# Designing a minibinder for a GntR-family regulator

The target is a GntR-family transcriptional regulator from *Mycolicibacterium smegmatis*, possibly only one domain of the protein.

Target sequence: MLPDLSVNRSTTVERVSDALRAAVLSGELTPGTPLREVDLAERMKVSRGSVREALVRLSDEGLLRRTSFRGVEVKQLTADEIRDLFVVRKLIELTAVDAAGTAGAAALAELRRAVDEFGQAIRTGAAVDRNRADMFVHITLVGLLNSPRLSRIHGELMSELQLALVSQYRDSTILPGTELTNRHEEFLRMLLDGDTVGAREQLERRLDLAQRLLLGTADPGEN

Starting minibinder, 93 residues: MAEVLEELSEEEREAVERLVRKIFGDGEDEESREKIREFYEDVDKMGDAFLRIVRRAVRAGLDDEELAERLYDLFKRLGLNPRITYAIFAYLI

Predicted starting complex, target first:
């Protein structure tokens, strides 16, 4: 590796990626929507190469799925994929709680900051912001394992989860004045008090509840 | 005022109204009032299905979160207003 790698940022690819990511996560581009390079390039007034590269980036982020040779669509998780996502979440996140019992003050301060950001997000009224801030708390928790590989794998799962939530609650807002419990505050308090067992149990119950709500109740005949 | 609420007992109506306040606020600002209106419009469309859920929950002594979970399932299954469904989800999570 010999050359100076200071290159022009490819602002076109970044702008296309940012615009598509925002449209996907807002639900403007709904799960299952096919994304065609030619159509996007024409609409966005950019080259097909820039669109192609942006679509690759979003696929790597977990937001898009290949459907055929060179076909791409906004990812839509099946019920089985949601179940599997939560198996992995529990393994990684509950292990991270165990690590929090020996975490240093700096690491717990990062978690405090993430919990505070979530508290602010539930006041803004935008579901997208609330969901992103919620997932950031979990990402920060997993960061306590100090494993960039685990953080990357978990981060892709969180992107898929964010997309699954959008597909079910597009254009939703959190209402001003609602009595939303910041359940991350209680979780963090348990960790700060050294109650790692209580924190683990609380997180596992919340993960199980979230999975149940995303999958929904069985059809009327299954109750 | 929702027509369906007139068929509930006082205790049942209080349980619904308390939960509505927790999820959608007390109606003192425009967005809170709009969501409360949307909720009750959906409730009126659900009719007997809503009544049965509330009656069973109160009879069983379910708390606000347990009632909310039952209502979430109903709203999600019927799909009338995803924004209301998400508000209940956010309350639960």
């Amino acid at each position: 590796m010999l050359p100076d790698l200071s290159v022009n940022r490819s602002t076109t690819v970044e702008r296309v990626s940012d615009a598509l990511r925002a449209a996907v996560l807002s639900g403007e581009l709904t799960p299952g929507t096919p994304l065609r390079e030619v159509d996007l390039a024409e609409r966005m007034k950019v080259s097909r190469g820039s669109v192609r590269e942006a679509l690759v980036r979003l696929s790597d982020e977990g937001l898009l799925r290949r459907t055929s040779f060179r076909g791409v669509e906004v990812k839509q998780l099946t019920a089985d994929e949601i179940r599997d996502l939560f198996v992995v979440r529990k393994l990684i996140e509950l292990t991270a709680v165990d690590a929090a019992g020996t975490a240093g003050a700096a690491a717990l301060a990062e978690l405090r900051r993430a919990v505070d950001e979530f508290g602010q997000a539930i006041r803004t009224g935008a579901a997208v912001d609330r969901n992103r801030a919620d997932m950031f708390v979990h990402i920060t928790l997993v960061g306590l394992l100090n494993s960039p590989r685990l953080s990357r794998i978990h981060g892709e799962l969180m992107s898929e989860l964010q997309l699954a939530l959008v597909s079910q609650y597009r254009d939703s807002t959190i209402l001003p004045g609602t009595e939303l419990t910041n359940r991350h505050e209680e979780f963090l308090r348990m960790l700060l008090d050294g109650d790692t067992v209580g924190a683990r149990e609380q997180l596992e119950r919340r993960l199980d509840l979230a999975q149940r709500l995303l999958l929904g109740t069985a059809d009327p005949g299954e109750n | 005022m929702a027509e369906v609420l007139e068929e509930l007992s006082e205790e049942e109506r209080e349980a619904v109204e308390r939960l509505v306040r927790k999820i959608f606020g007390d109606g003192e600002d425009e967005e809170s009032r709009e969501k409360i209106r949307e909720f009750y419009e959906d409730v009126d469309k659900m009719g007997d299905a809503f009544l049965r859920i509330v009656r069973r929950a109160v009879r069983a002594g379910l708390d606000d979160e347990e009632l909310a979970e039952r209502l979430y399932d109903l709203f999600k299954r019927l799909g009338l207003n995803p924004r209301i469904t998400y508000a209940i989800f956010a309350y639960l999570i």

The site on the target spans helical stretches around Arg130, Leu165, Arg183 and Leu213, along with loops that include Tyr169, Leu175 and Thr217. The binder approaches it mainly through helices 3, 5 and 6. All structures and outcomes here are computed, not measured, and real binding may differ. Each candidate alters the binder in the best design so far and is compared with that design.

## 1. Position 69

What does E69F, in helix 5, do to the starting design?

The ranking is about the same, and the change is dropped. Binder Glu69 forms a salt bridge with target Arg212, whereas phenylalanine lies against Arg212 and Leu213. The binder shifts, its Glu66 picks up a bridge to Arg212, and its Tyr72 and Lys76 lose hydrogen bonds. Gains and losses may cancel.

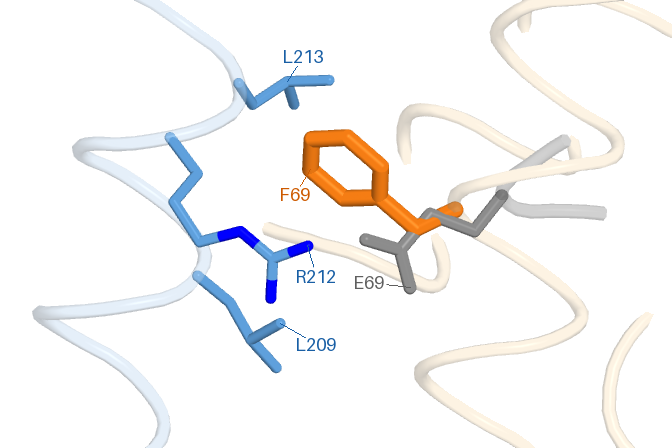
E69F is shown near target Leu209, Arg212 and Leu213, with the old side chain gray, the new one orange and target residues blue. Each close-up shows one of several predicted models, with close polar atoms joined by dashes; the description keeps to bonds found in a majority of the models.

## 2. Position 35

How does K35F, in helix 3, fare?

It ranks higher and is carried forward. Binder Lys35 rests on target Leu175, while phenylalanine reaches both Leu175 and Pro176. An aromatic ring probably suits this nonpolar stretch of loop better than a flexible, charged chain.

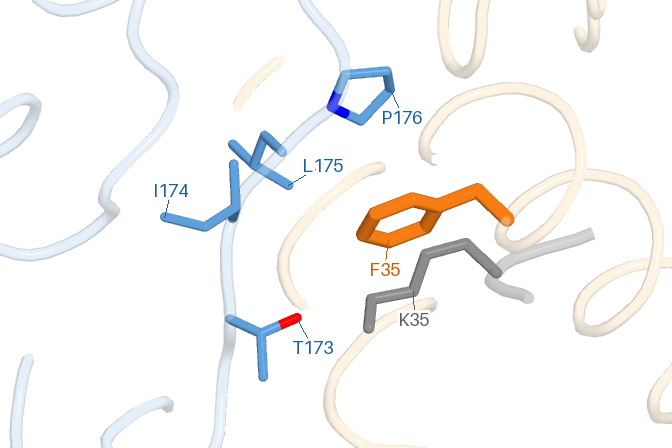
K35F is shown with target Thr173, Ile174, Leu175 and Pro176.

## 3. Position 72

What happens with Y72F, in helix 5?

This candidate ranks lower. Binder Tyr72 hydrogen-bonds to target Tyr169 and leans on both it and Leu213. Phenylalanine lacks the hydroxyl and keeps only the Leu213 contact, suggesting that the hydroxyl helps seat the ring.

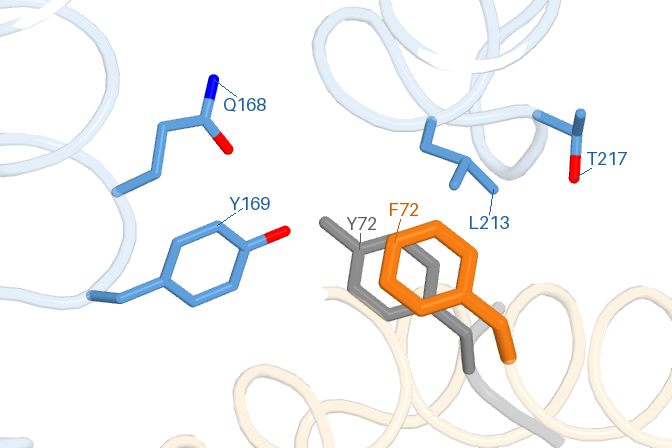
Y72F is shown with target Gln168, Tyr169, Leu213 and Thr217.

## 4. Position 90

How does A90G, in helix 6, compare?

It is computed to be unfavorable. Alanine and glycine both make a backbone hydrogen bond to target Arg130, though binder Glu31 loses touch with target Pro176. The contacts explain little; glycine's flexibility may weaken the helix.

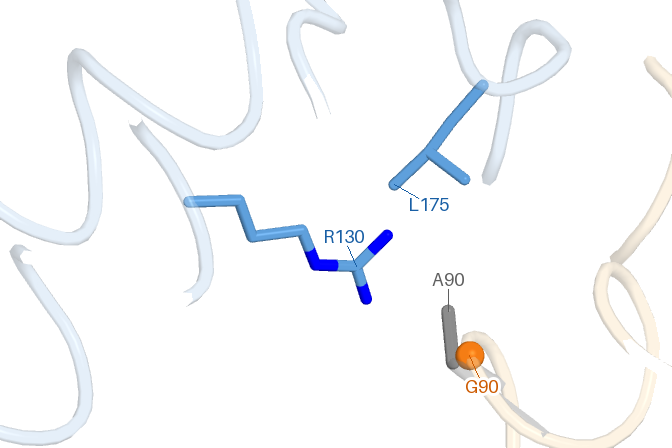
A90G is shown with target Arg130 and Leu175.

## 5. Positions 25 and 86

What is the effect of G25A/Y86F, in a loop and in helix 6?

The pair comes out behind in the prediction. Binder residue 25 only grazes the target loop around Thr178, before and after. Phe86 keeps the tyrosine's contacts with target Ala127, Tyr169, Ser172 and Leu175. Losing glycine's flexibility or tyrosine's hydroxyl could matter, but neither change is tested alone.

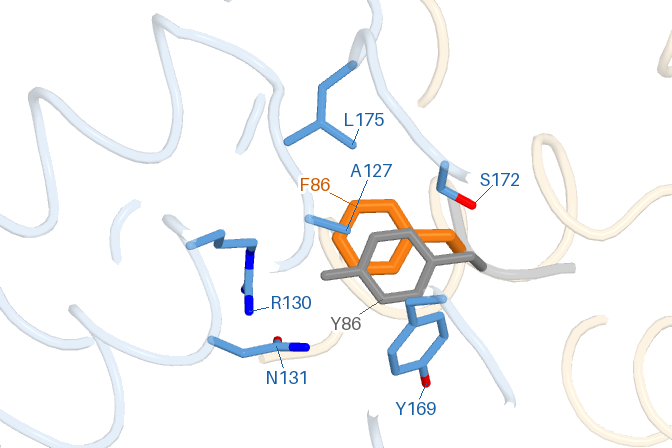
Y86F is shown with target Ala127, Arg130, Asn131, Tyr169, Ser172 and Leu175.

## 6. Positions 31 and 93

Where does E31K/I93T, in helix 3 and at the chain's end, rank?

It ranks higher, and both changes are kept. Binder residue 31 trades contact with target Pro176 for Ile174. Binder Ile93 only brushes the target, whereas threonine hydrogen-bonds to target Arg130 and, through its backbone, to Arg206. A small polar residue plausibly suits these arginines, although the credit cannot be divided between the changes.

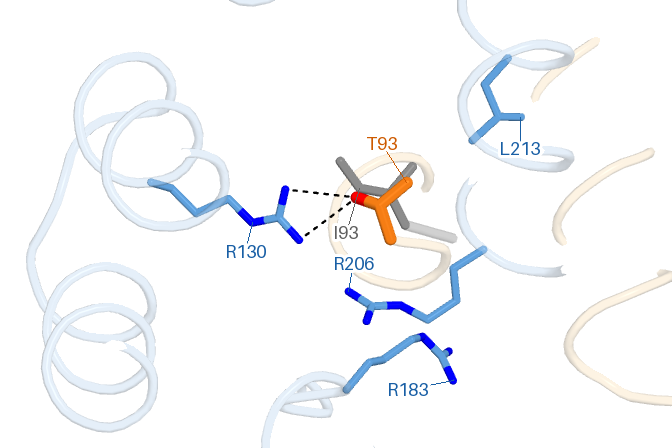
I93T is shown with target Arg130, Arg183, Arg206 and Leu213.

## 7. Position 73

What follows from D73M, in helix 5?

The change is computed to be favorable and joins the best design so far. By this stage, binder Asp73 hardly reaches target Thr217. Methionine stretches across target Arg212, Leu213, Gly216 and Thr217. This broader contact seems to outweigh the hydrogen bonds that binder Lys76 loses to the target backbone.

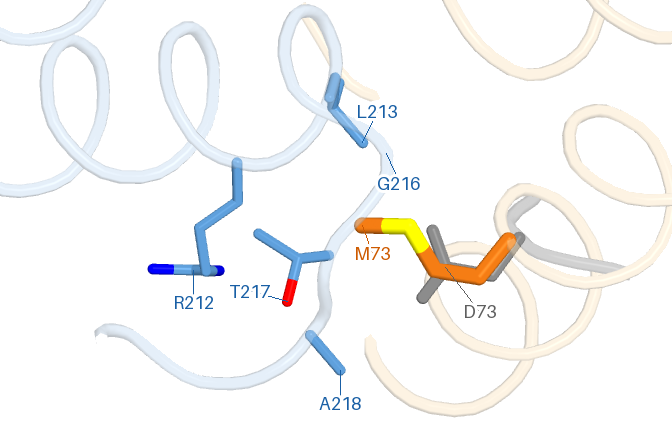
D73M is shown with target Arg212, Leu213, Gly216, Thr217 and Ala218.

## 8. Positions 69 and 93

How does the binder respond to E69M/T93Y?

It ranks lower. Binder Met69 touches target Leu209, Arg212 and Leu213 but gives up the salt bridge. Binder Tyr93 exchanges the hydrogen bond to target Arg130 for contacts with Leu165, Ala210 and Leu213. The binder moves, forming new salt bridges elsewhere while its Tyr72 loses hydrogen bonds. The added bulk may displace it, with either change possibly responsible.

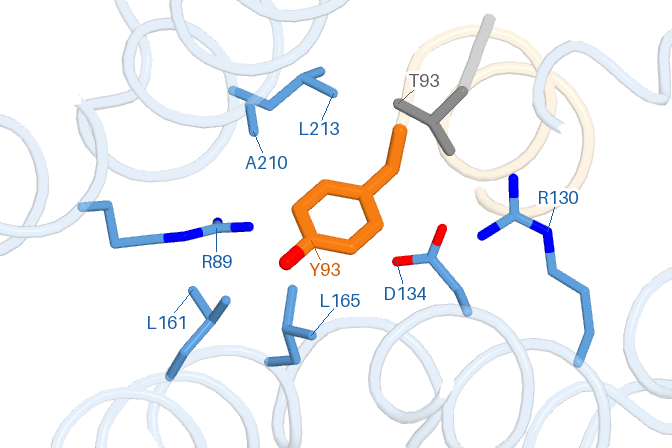
T93Y is shown with nearby target residues, including Arg130, Leu165, Ala210 and Leu213.

## 9. Position 73

What does M73R do?

It comes out behind in the prediction. Binder Met73's broad contact disappears, and arginine puts a positive charge beside target Arg212. Repulsion and lost packing probably both contribute.

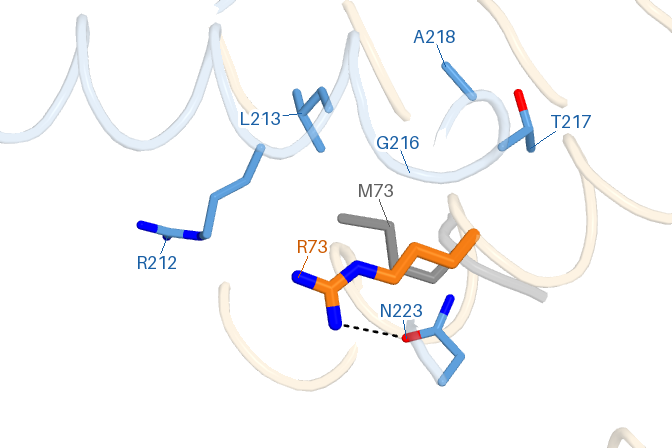
M73R is shown with nearby target residues, including Arg212, Leu213, Gly216 and Thr217.

## 10. Position 72

How does Y72T fare?

It is computed to be unfavorable. Binder Tyr72 hydrogen-bonds to target Tyr169 and the Leu213 backbone while nestling against both residues. Threonine only skims Leu213. Taken with Y72F, this suggests that the position needs both a ring's reach and a hydroxyl at its tip.

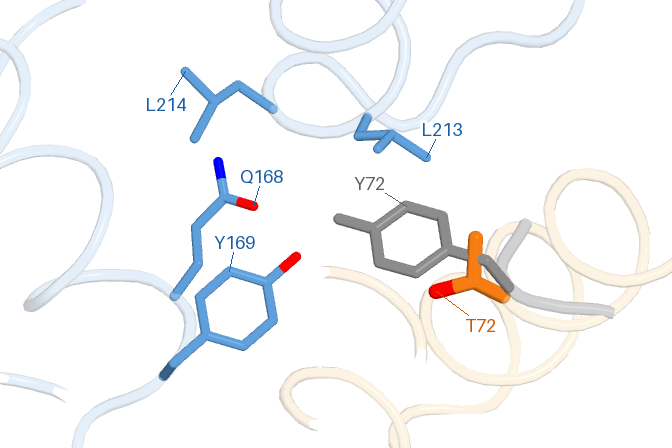
Y72T is shown with target Gln168, Tyr169, Leu213 and Leu214.

## 11. Position 23

What comes of I23L, in helix 2?

The prediction is essentially level, so isoleucine stays. Binder Ile23 grazes target Leu175 and Leu180, and leucine grazes Thr178. Swapping similar side chains at the fringe appears to matter little.

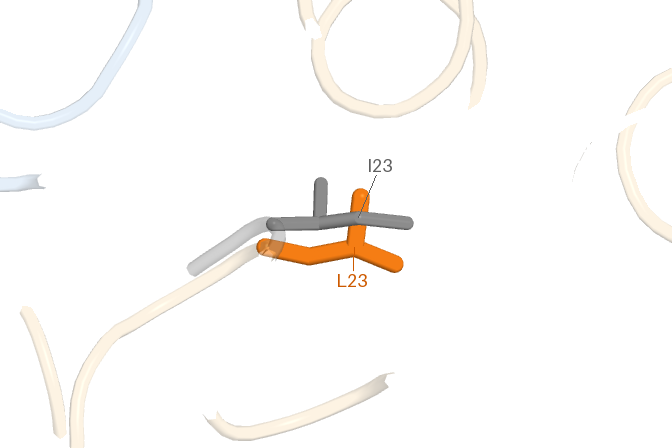
I23L is shown with no target residue close enough to be drawn.

## 12. Position 89

What is the result of F89P, in helix 6?

The candidate ranks far lower. Binder Phe89 sits against target Leu165, Tyr169 and Leu213, and proline scarcely reaches the last two. Binder Tyr72 and Thr85 also lose packing against Tyr169, and binder Tyr86 loses its hydrogen bond to target Asn131. Proline probably both vacates a hydrophobic patch and distorts the helix.

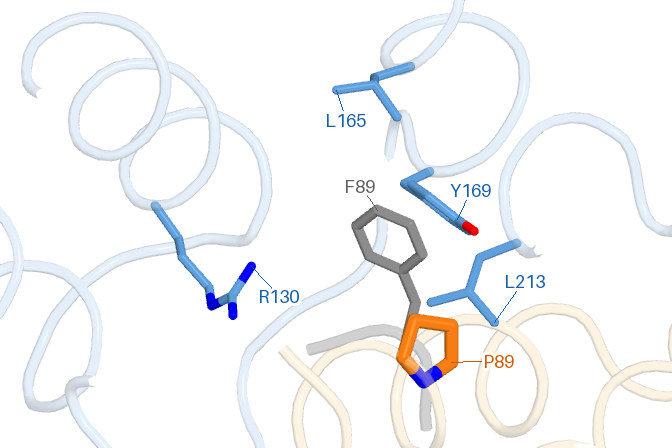
F89P is shown with target Arg130, Leu165, Tyr169 and Leu213.

## 13. Position 82

How does P82L, in helix 6, compare?

It ranks about the same and is not kept. Both binder side chains make only glancing contact with target Gln168 and Tyr169, so leucine's extra size seems to find no use.

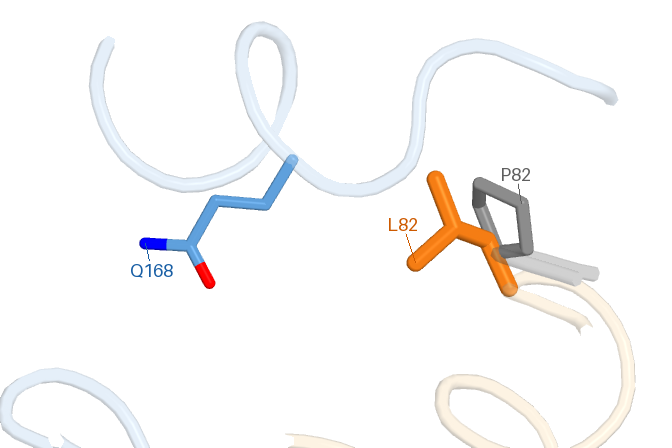
P82L is shown with target Gln168.

## 14. Position 92

What happens with L92M, in helix 6?

The ranking hardly moves, and leucine remains. Either binder residue lies against target Leu213 and offers a backbone hydrogen bond to Arg183. The two nonpolar chains appear interchangeable here.

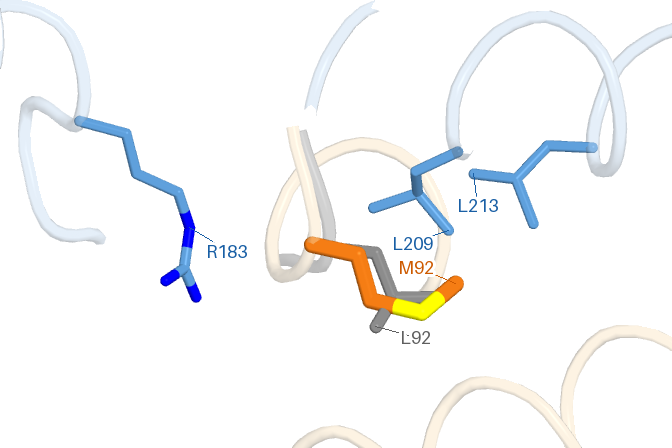
L92M is shown with target Arg183, Leu209 and Leu213.

## 15. Positions 69 and 90

Where does E69D/A90Q rank?

It comes out behind in the prediction. The shorter binder Asp69 keeps the salt bridge to target Arg212 but loses Leu209. Binder Gln90 preserves alanine's contacts with target Arg130. Elsewhere, binder Tyr72 and Lys76 lose their hydrogen bonds to target Tyr169 and Gln168. Those losses may explain the drop, but cannot be pinned on either change.

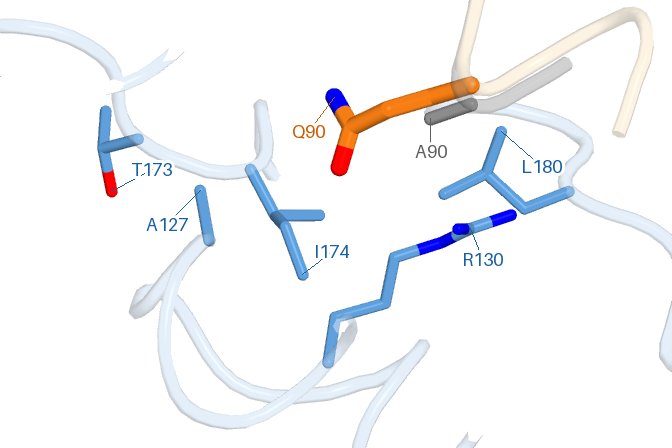
A90Q is shown with target Ala127, Arg130, Thr173, Ile174 and Leu180.

## The resulting design

The best design overall is candidate 7, carrying E31K/K35F/D73M/I93T. It ranks far higher than the start, and its interface is predicted with confidence.

Final sequence: MAEVLEELSEEEREAVERLVRKIFGDGEDEKSREFIREFYEDVDKMGDAFLRIVRRAVRAGLDDEELAERLYMLFKRLGLNPRITYAIFAYLT

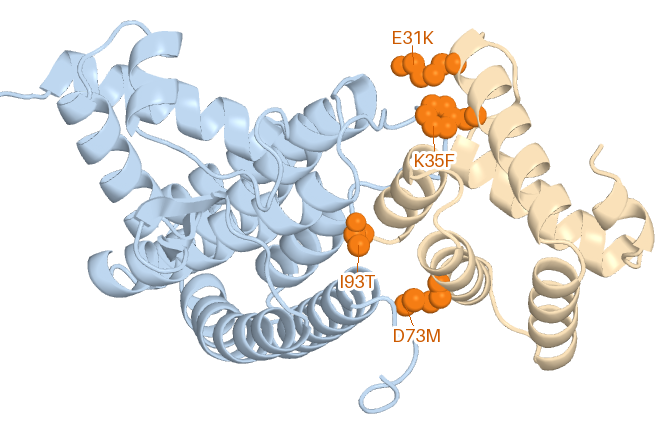
The final complex shows the target in pale blue, the binder in pale orange and side chains that differ from the start as orange spheres.

## What this target wants

The predictions favor an aromatic center against target Leu165, Tyr169 and Leu213. Binder Phe89 covers this patch, and binder Tyr72 adds a ring that also hydrogen-bonds. Binder Tyr86 extends the interface toward target Asn131. Nonpolar side chains are favored on the flanks: binder Phe35 by target Leu175, and binder Met73 along target Arg212 to Thr217.

The target's arginines take polar partners in the model. Binder Glu65 and Glu69 pair with Arg183 and Arg212, although phenylalanine at 69 ranks similarly. The binder backbone at 90 to 92 bonds to Arg130 and Arg183, and binder Thr93, favored together with Lys31, also bonds to Arg130.

The predictions argue against proline at binder position 89, glycine at 90, arginine at 73, and shortening Tyr72 or removing its hydroxyl. The substitutions tried at 23, 82 and 92 make little computed difference.